Client: The target is a toprim domain-containing protein from Lentilactobacillus hilgardii: MLGEPINIYFFESPIDSLSYLSLNQSLKDSWLVSLEGGNIQKIGVFLENALRELKPKGKVLSSINICFDRDQAGEKFLDQTIRMYEGTKITFTDKRPKPIEGKTKTDWNDILKEEKNRKKNITL

The starting nanobody is: EVQLAESGGGLVEPGGSLRLSCAASGRISNILLVGWGRQAPGKQRELVATIYDLGSIDYVDSVKGRFTISRDNAKNTVYLQMNSLKPEDTAVYYCNAEQSPFNPGGDESWGQGTQVTVSS

This is the structural model for those sequences.
């Protein structure tokens, strides 16, 4: 957790959350939460805890970010999350990793590895 | 948009009880939280009791063990049972509901208030 939960980011695994943080080192006032295997029921628990922290301070959420893997499972979790909050005022920002050329599945750890490989190749 | 109407306030002696009711014009089951605030003369409004959508309940320390918040989704109503009332509980009590975590000014609702006076 990086300060107050002004922005919340949901990941499928702890390694993906750490990879995202490594790629976004200026991140502040954010909660990075691992659902560990797509347990989307926890989203409501963390939203409640964020409200509990922010409301006494007169603050509000800025964003709720879905950072699931870009694969069939991640797509299903995103769709289930959106459906779970259908008819409410809660909205989600899609922050799933962008596809890597030649791959059908991508997680945030793959993005970090690709970035590190790009940097190594520059010195030749 | 949710509109809220409080009732049940009145004059009561110290140690007495009151039950406040809050009728909502919209569905409270789709609301992130519902609760009660109070404002005493010359003081800022303070939250007293909150029910979150998942059923968790928070109370301010000064009312723990004496006040009980509940809701009836079928009747679209929130209640505050106030026991062992003290003179310092004297205030206007407001019902509160919040539908969005992003914009409380636009999607936060407060009722008109109901007066509770505790005096001998």
């Amino acid at each position: 957790m990086l300060g107050e939960p002004i922005n919340i980011y949901f990941f499928e695994s702890p390694i993906d959350s750490l990879s995202y943080l490594s790629l976004n080192q200026s991140l502040k006032d954010s909660w990075l939460v691992s659902l560990e295997g797509g347990n989307i029921q926890k989203i409501g628990v963390f939203l409640e805890n964020a409200l509990r922290e922010l409301k006494p301070k007169g603050k509000v959420l800025s964003s709720i970010n879905i950072c699931f893997d870009r694969d069939q499972a991640g797509e299903k979790f995103l769709d289930q999350t959106i459906r779970m909050y259908e008819g409410t005022k809660i909205t989600f920002t899609d922050k799933r990793p962008k596809p890597i050329e030649g791959k059908t599945k991508t997680d945030w750890n793959d993005i970090l590895k690709e970035e590190k490989n790009r940097k190594k190749n520059i010195t030749l | 948009e949710v509109q809220l109407a409080e009732s049940g306030g009145g004059l009561v002696e110290p140690g007495g009880s009151l039950r406040l009711s809050c009728a909502a014009s919209g569905r409270i089951s789709n609301i992130l939280l519902v609760g009660w605030g109070r404002q005493a003369p010359g003081k800022q409004r303070e939250l007293v009791a909150t029910i979150y959508d998942l059923g968790s309940i928070d109370y301010v320390d000064s009312v723990k063990g004496r006040f009980t918040i509940s809701r009836d989704n079928a009747k679209n109503t929130v209640y505050l049972q106030m026991n062992s009332l003290k003179p310092e509980d004297t205030a206007v009590y407001y019902c509160n509901a919040e539908q969005s975590p992003f914009n409380p000014g636009g999607d936060e609702s407060w009722g008109q208030g109901t007066q509770v006076t505790v005096s001998s």

Consultant: All the structures and binding effects we discuss are computed predictions, not measurements.

Client: Numbering sequentially along each chain, the first variant changes binder leucine 32 to phenylalanine. This CDR1 leucine rests against target Leu51 and Ile90. What happens?

Consultant: Predicted binding is weaker, and the variant has no reliable placement on the target. The ring may be too bulky for a hydrophobic spot that accommodates leucine.

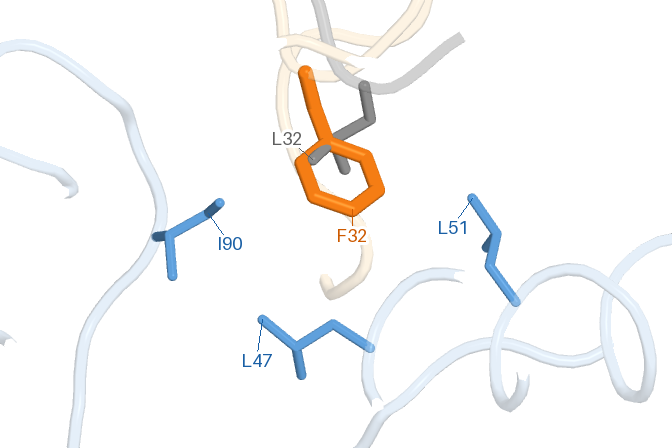
Leucine 32 to phenylalanine, with the old side chain gray, the new one orange, and target Leu47, Leu51 and Ile90 blue. These views use one predicted model apiece and draw its polar contacts as dashes; only those that persist from model to model count as bonds in the text.

Client: In CDR3, Pro101 touches target Leu61 and Ile90 and shares a backbone hydrogen bond with Leu61. What about proline 101 to isoleucine?

Consultant: That ranks lower, with no dependable binding geometry. Isoleucine is still hydrophobic, so the loss may be proline's compact shape or its restraint on the backbone.

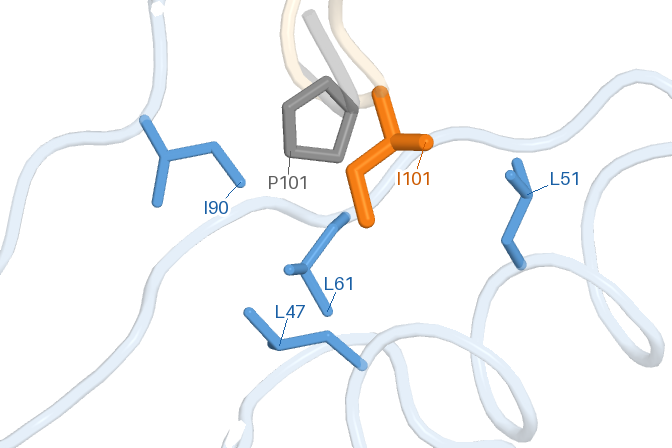
Proline 101 to isoleucine, beside target Leu47, Leu51, Leu61 and Ile90.

Client: And something smaller against those same residues, proline 101 to alanine?

Consultant: The predicted effect is negative, and the placement is uncertain. Excess bulk cannot explain this one, which suggests the ring itself matters.

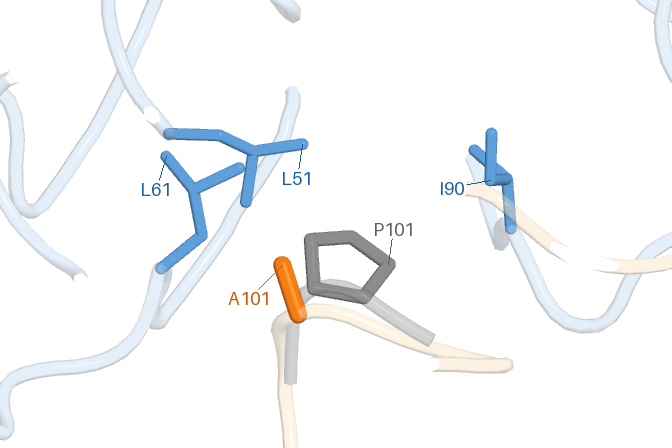
Proline 101 to alanine, beside target Leu51, Leu61 and Ile90.

Client: Tyr52 in CDR2 lies against Glu48 and Arg52 on a target helix. How does tyrosine 52 to glutamine fare?

Consultant: It ranks far lower, and no trustworthy complex emerges. A flexible amide probably cannot replace a broad ring lying across the carbon stems of those charged residues.

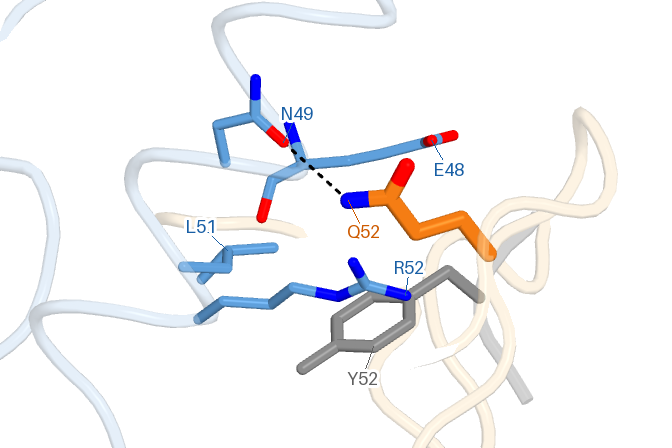
Tyrosine 52 to glutamine, near target Glu48, Asn49, Leu51 and Arg52.

Client: What about tyrosine 52 to methionine, at that same helix contact?

Consultant: It is predicted to be harmful, though less so than glutamine. Its position is unresolved, but hydrophobicity may make up for part of the missing ring.

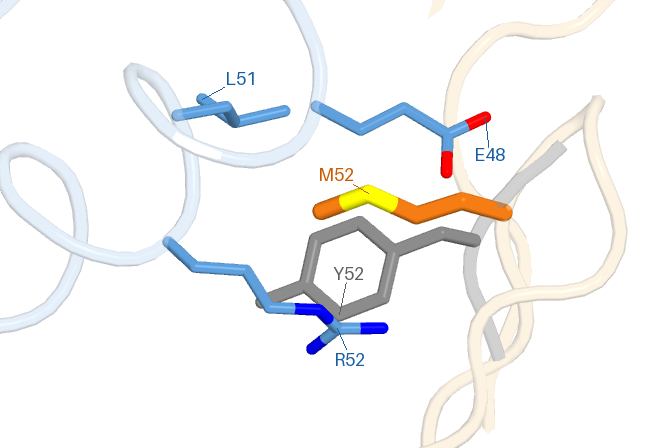
Tyrosine 52 to methionine, near target Glu48, Leu51 and Arg52.

Client: Ser100 in CDR3 touches target Lys89. What does serine 100 to glutamine do?

Consultant: Predicted binding is weaker, with no clear arrangement from which to read contacts. The loop may have little room there for a longer side chain.

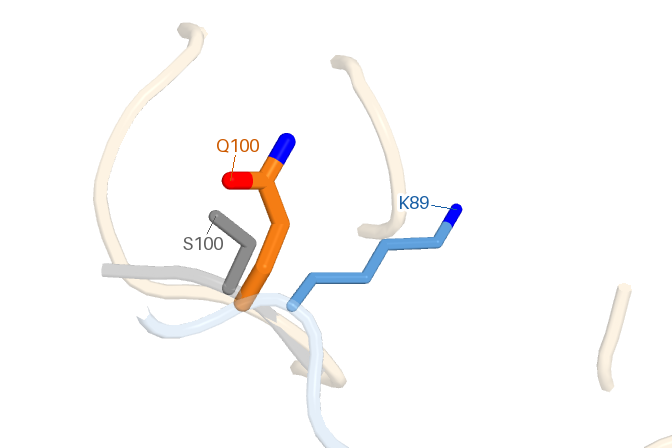
Serine 100 to glutamine, with target Lys89.

Client: Glu108, also in CDR3, forms a salt bridge with target Lys55. What about glutamate 108 to aspartate?

Consultant: This variant ranks higher and becomes the incumbent, the design that later mutations build on. The shorter Asp108 makes no consistent target contact. Binder Asp107 also loses its packing and salt bridge with target Lys89, while binder Leu54 gains contact with target Glu48. These contacts do not readily explain the improvement.

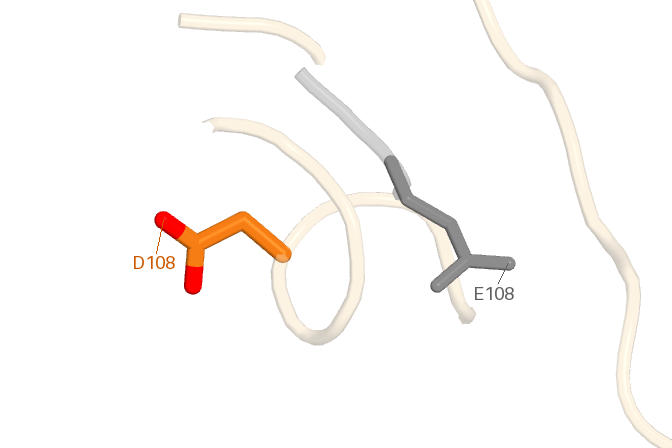
Glutamate 108 to aspartate, with the old binder overlaid on the new pose and no target residue near enough to draw.

Client: With Asp108 in place, what does proline 101 to glycine do at the contact with target Leu61 and Ile90?

Consultant: The predicted effect is strongly negative, and the binder finds no convincing position. Glycine removes the packing surface and frees the backbone, probably making the hydrogen bond to Leu61 harder to hold.

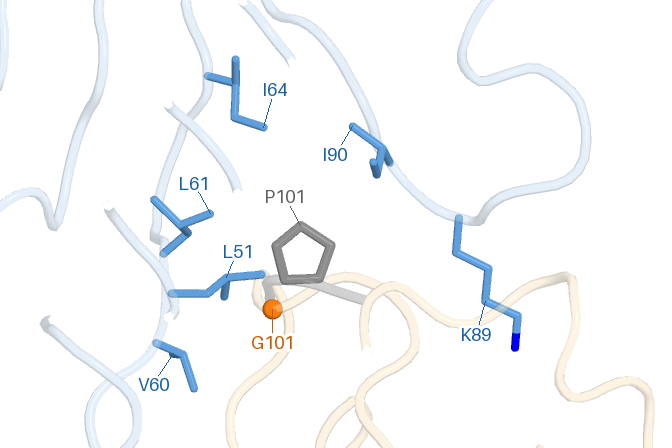
Proline 101 to glycine, among target Leu51, Val60, Leu61, Ile64, Lys89 and Ile90.

Client: The incumbent's Leu54, in CDR2, touches target Gly44 and Glu48. How about leucine 54 to arginine?

Consultant: Predicted binding is stronger, so Arg54 joins Asp108 in the incumbent. It lies against target Gly44 and Val45. Its long stem plausibly covers the helix where glycine leaves room, and its charge may suit nearby Glu48, although no salt bridge appears.

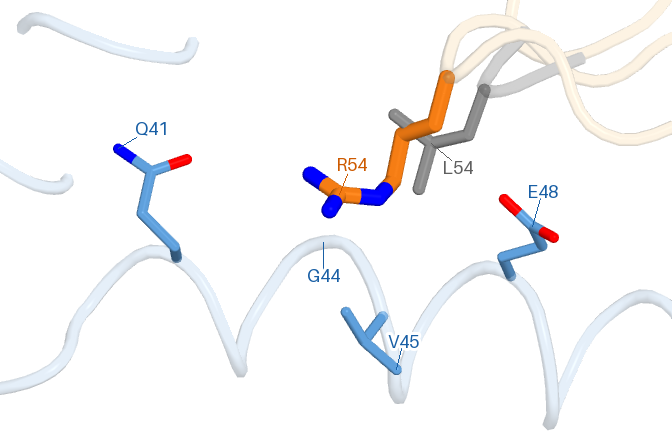
Leucine 54 to arginine, beside target Gln41, Gly44, Val45 and Glu48.

Client: Binder Pro101 still meets target Leu61 and Ile90. How does proline 101 to isoleucine fare on this background?

Consultant: It ranks far below the incumbent. Ile101 touches target Leu51 and Leu61, but loses Ile90 and the backbone hydrogen bond. Elsewhere, binder Tyr52 gains target Leu51, and binder Arg54 loses target Val45. New hydrophobic contact apparently cannot replace the fit that proline provides.

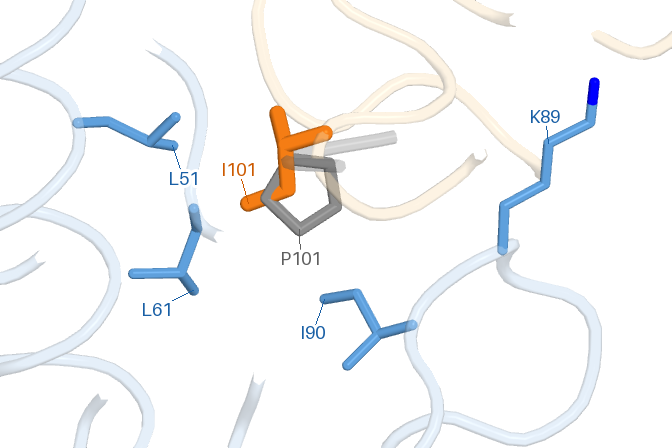
Proline 101 to isoleucine, with target Leu51, Leu61, Lys89 and Ile90.

Client: And proline 101 to methionine, in the same spot?

Consultant: Predicted binding is weaker. Met101 keeps the backbone hydrogen bond and touches target Ala50, Leu51 and Leu61, but not Ile90. Binder Leu33 and Tyr52 gain target Leu51, while binder Leu47 and Phe102 lose target Pro56 and Thr91, respectively. Keeping the hydrogen bond thus seems insufficient without proline's shape.

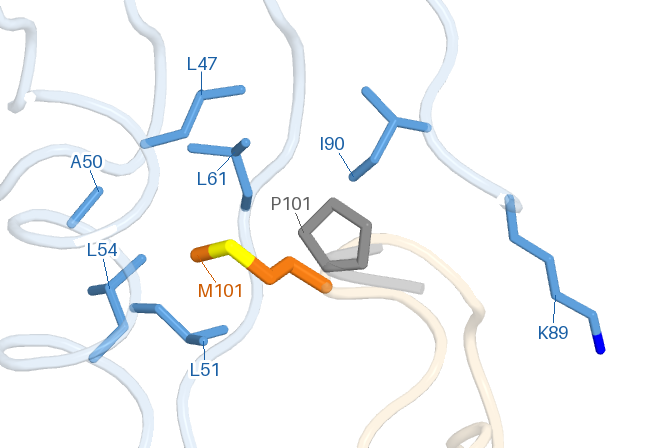
Proline 101 to methionine, with target residues including Ala50, Leu51, Leu61 and Ile90.

Client: Binder Arg54 rests on target Gly44 and Val45. What about arginine 54 to asparagine?

Consultant: That is predicted to be very harmful, and it leaves the binding mode undefined. Short, polar asparagine lacks both arginine's charge and the hydrocarbon surface that arginine and leucine offer, which may account for the drop.

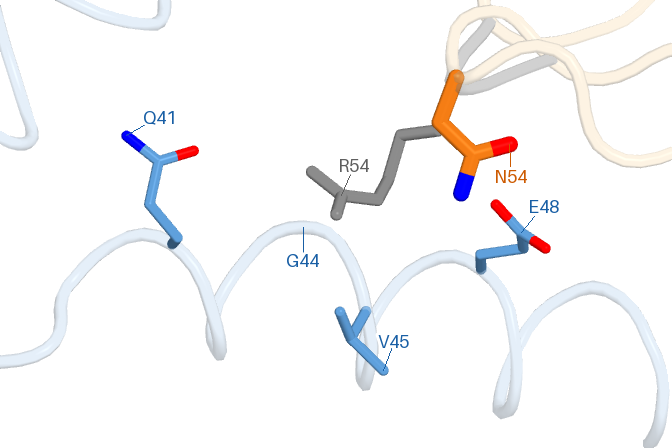
Arginine 54 to asparagine, overlaid on the earlier design's pose beside target Gln41, Gly44, Val45 and Glu48.

Client: Phe102 in CDR3 nestles among target Leu61, Ser62, Ser63, Ile64, Ile90 and Thr91. What follows from phenylalanine 102 to histidine?

Consultant: The variant ranks lower. His102 hydrogen-bonds to the backbone of target Leu61 and Thr91 but packs only against Ile64, while binder Gln99 picks up target Lys89. The polar bonds seem a poor exchange for broad nonpolar packing.

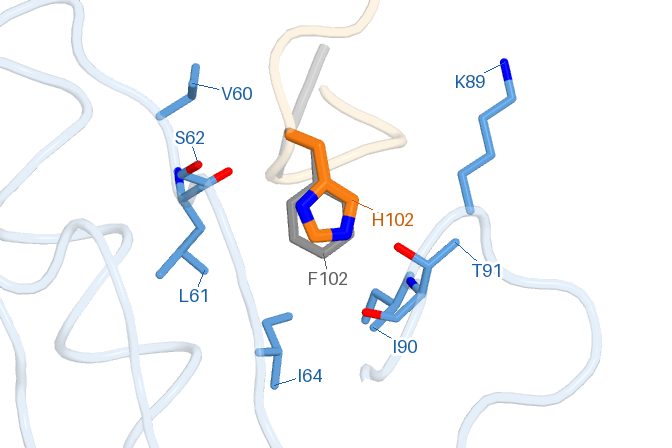
Phenylalanine 102 to histidine, with target residues including Leu61, Ile64, Ile90 and Thr91.

Client: What about phenylalanine 102 to tyrosine, in that same patch?

Consultant: The predicted effect is negative. Tyr102 touches target Leu61 and Ile64 and hydrogen-bonds to the Thr91 backbone, but the remaining packing disappears. Accommodating the hydroxyl probably displaces the ring.

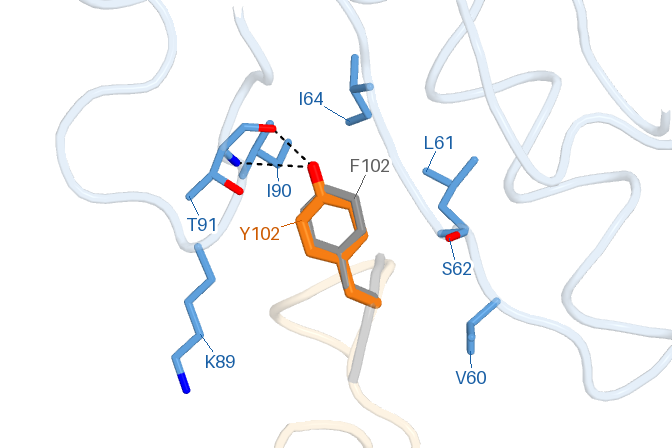
Phenylalanine 102 to tyrosine, with target residues including Leu61, Ile64, Ile90 and Thr91.

Client: Back at the contact with target Lys89, how does serine 100 to methionine do?

Consultant: Predicted binding is much weaker. The binder shifts, with Met100 against target Ser62, Ser63 and Ile64. Binder Asn30 gains hydrogen bonds to target Thr91, and binder Leu32 reaches target Leu61. However, binder Pro101 loses its backbone hydrogen bond, and binder Leu47 and Arg54 lose target Pro56 and Val45. As with glutamine, a longer side chain seems to disturb the loop's seating.

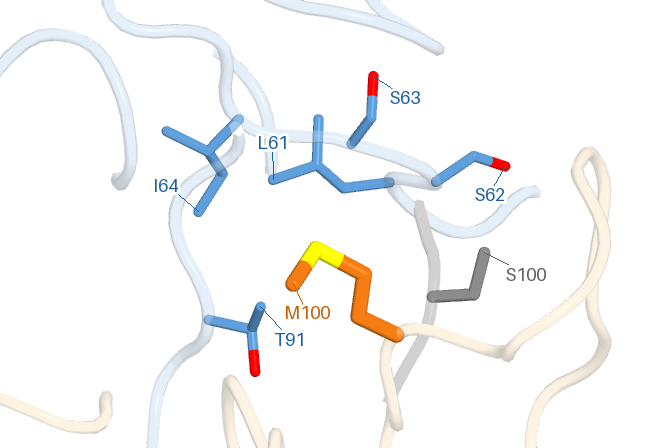
Serine 100 to methionine, with the old binder overlaid on the new pose near target Leu61, Ser62, Ser63, Ile64 and Thr91.

Client: Binder Tyr52 lies across target Glu48 and Arg52. What about tyrosine 52 to phenylalanine?

Consultant: It is predicted to be harmless, ranking about level, and the incumbent keeps tyrosine. Phe52 retains both contacts and adds target Leu51, while binder Arg54 loses target Val45. Set beside glutamine and methionine, this suggests the ring matters and the hydroxyl is dispensable.

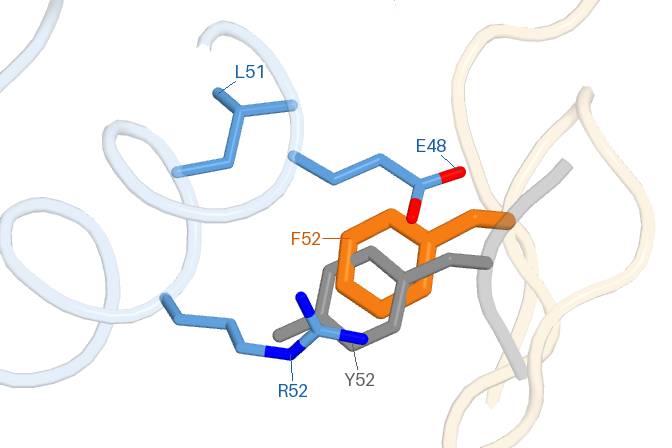
Tyrosine 52 to phenylalanine, beside target Glu48, Leu51 and Arg52.

Client: Binder Phe102 covers target Leu61 through Ile64, plus Ile90 and Thr91. How does phenylalanine 102 to threonine compare?

Consultant: The mutation is predicted to be harmful. Thr102 reaches only target Leu61 and Ile64. Binder Gln99 now touches target Lys89, binder Ser100 hydrogen-bonds to that lysine's backbone, and binder Pro101 meets target Leu51. These gains apparently fall short of replacing the ring's wide coverage.

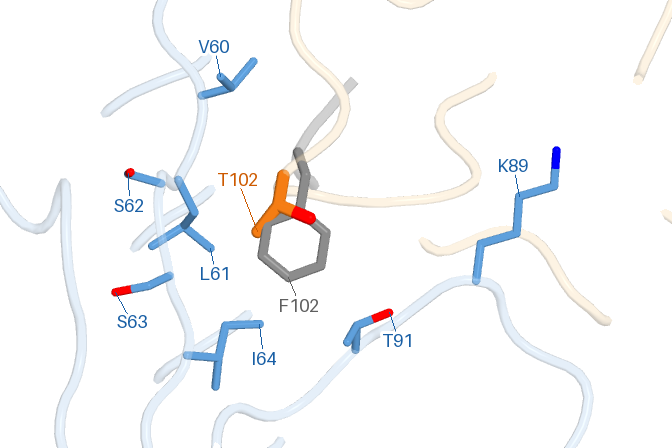
Phenylalanine 102 to threonine, with target residues including Leu61, Ile64, Lys89 and Thr91.

Client: Asp53 in CDR2 sits near target Glu48, which is also negatively charged. What does aspartate 53 to proline do?

Consultant: It ranks far higher and becomes the incumbent. Pro53 rests against target Glu48 and Leu51. Binder Tyr52 gains target Leu51 and Lys55, and the backbone of binder Arg54 hydrogen-bonds to Glu48, although binder Leu47 loses target Pro56. Removing the repulsion probably lets CDR2 settle against the helix. Proline may also help through packing and stiffness, but this variant cannot separate those effects.

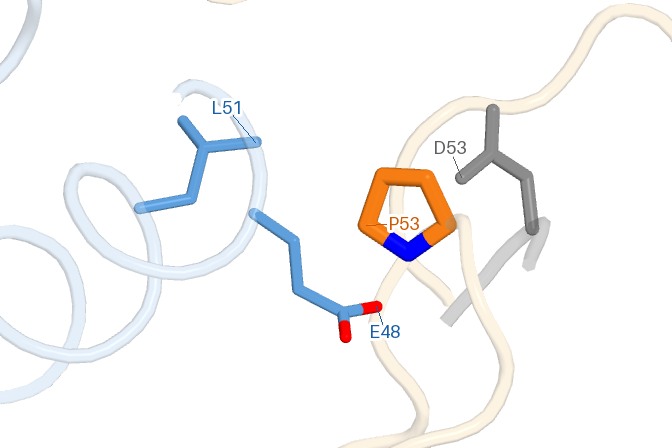
Aspartate 53 to proline, beside target Glu48 and Leu51.

Client: Which design is best overall?

Consultant: The one carrying aspartate 53 to proline, leucine 54 to arginine and glutamate 108 to aspartate. It ranks far higher than the starting nanobody, and its interface is predicted with confidence. Its sequence is: EVQLAESGGGLVEPGGSLRLSCAASGRISNILLVGWGRQAPGKQRELVATIYPRGSIDYVDSVKGRFTISRDNAKNTVYLQMNSLKPEDTAVYYCNAEQSPFNPGGDDSWGQGTQVTVSS

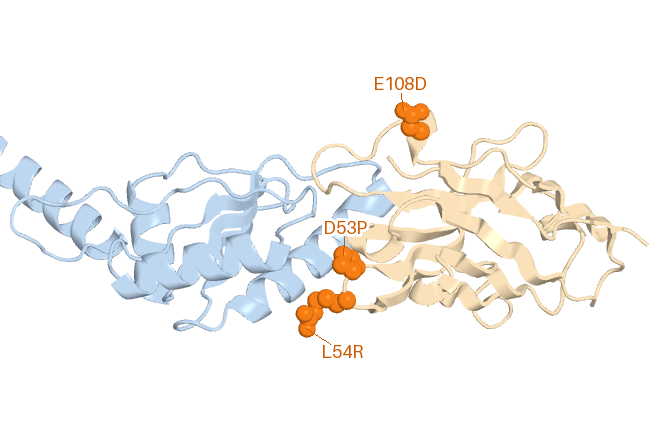
The whole final complex, with the target pale blue, the binder pale orange and the side chains that differ from the start as orange spheres.

Client: What does this target want from a binder?

Consultant: The predictions favor a close fit in two areas. In CDR3, they favor proline at 101, with its backbone hydrogen bond to target Leu61, and phenylalanine at 102 against target Leu61, Ile64 and Ile90. Every replacement tried at either position ranks lower, even those that add hydrogen bonds. Nearby, position 100 does better with small serine than with longer side chains, and position 32 with leucine than with phenylalanine.

Along the target helix, they favor an aromatic ring at binder position 52, proline instead of an acid at 53 beside target Glu48, and a long side chain at 54, where arginine is the best tried and short, polar asparagine is one to avoid. Salt bridges from binder Asp58 to target Arg52 and from binder Glu98 to target Lys55 persist, though no variant tests them. Aspartate is favored over glutamate at binder position 108 despite the loss of salt bridges, so a charge pair alone is no guarantee of stronger predicted binding.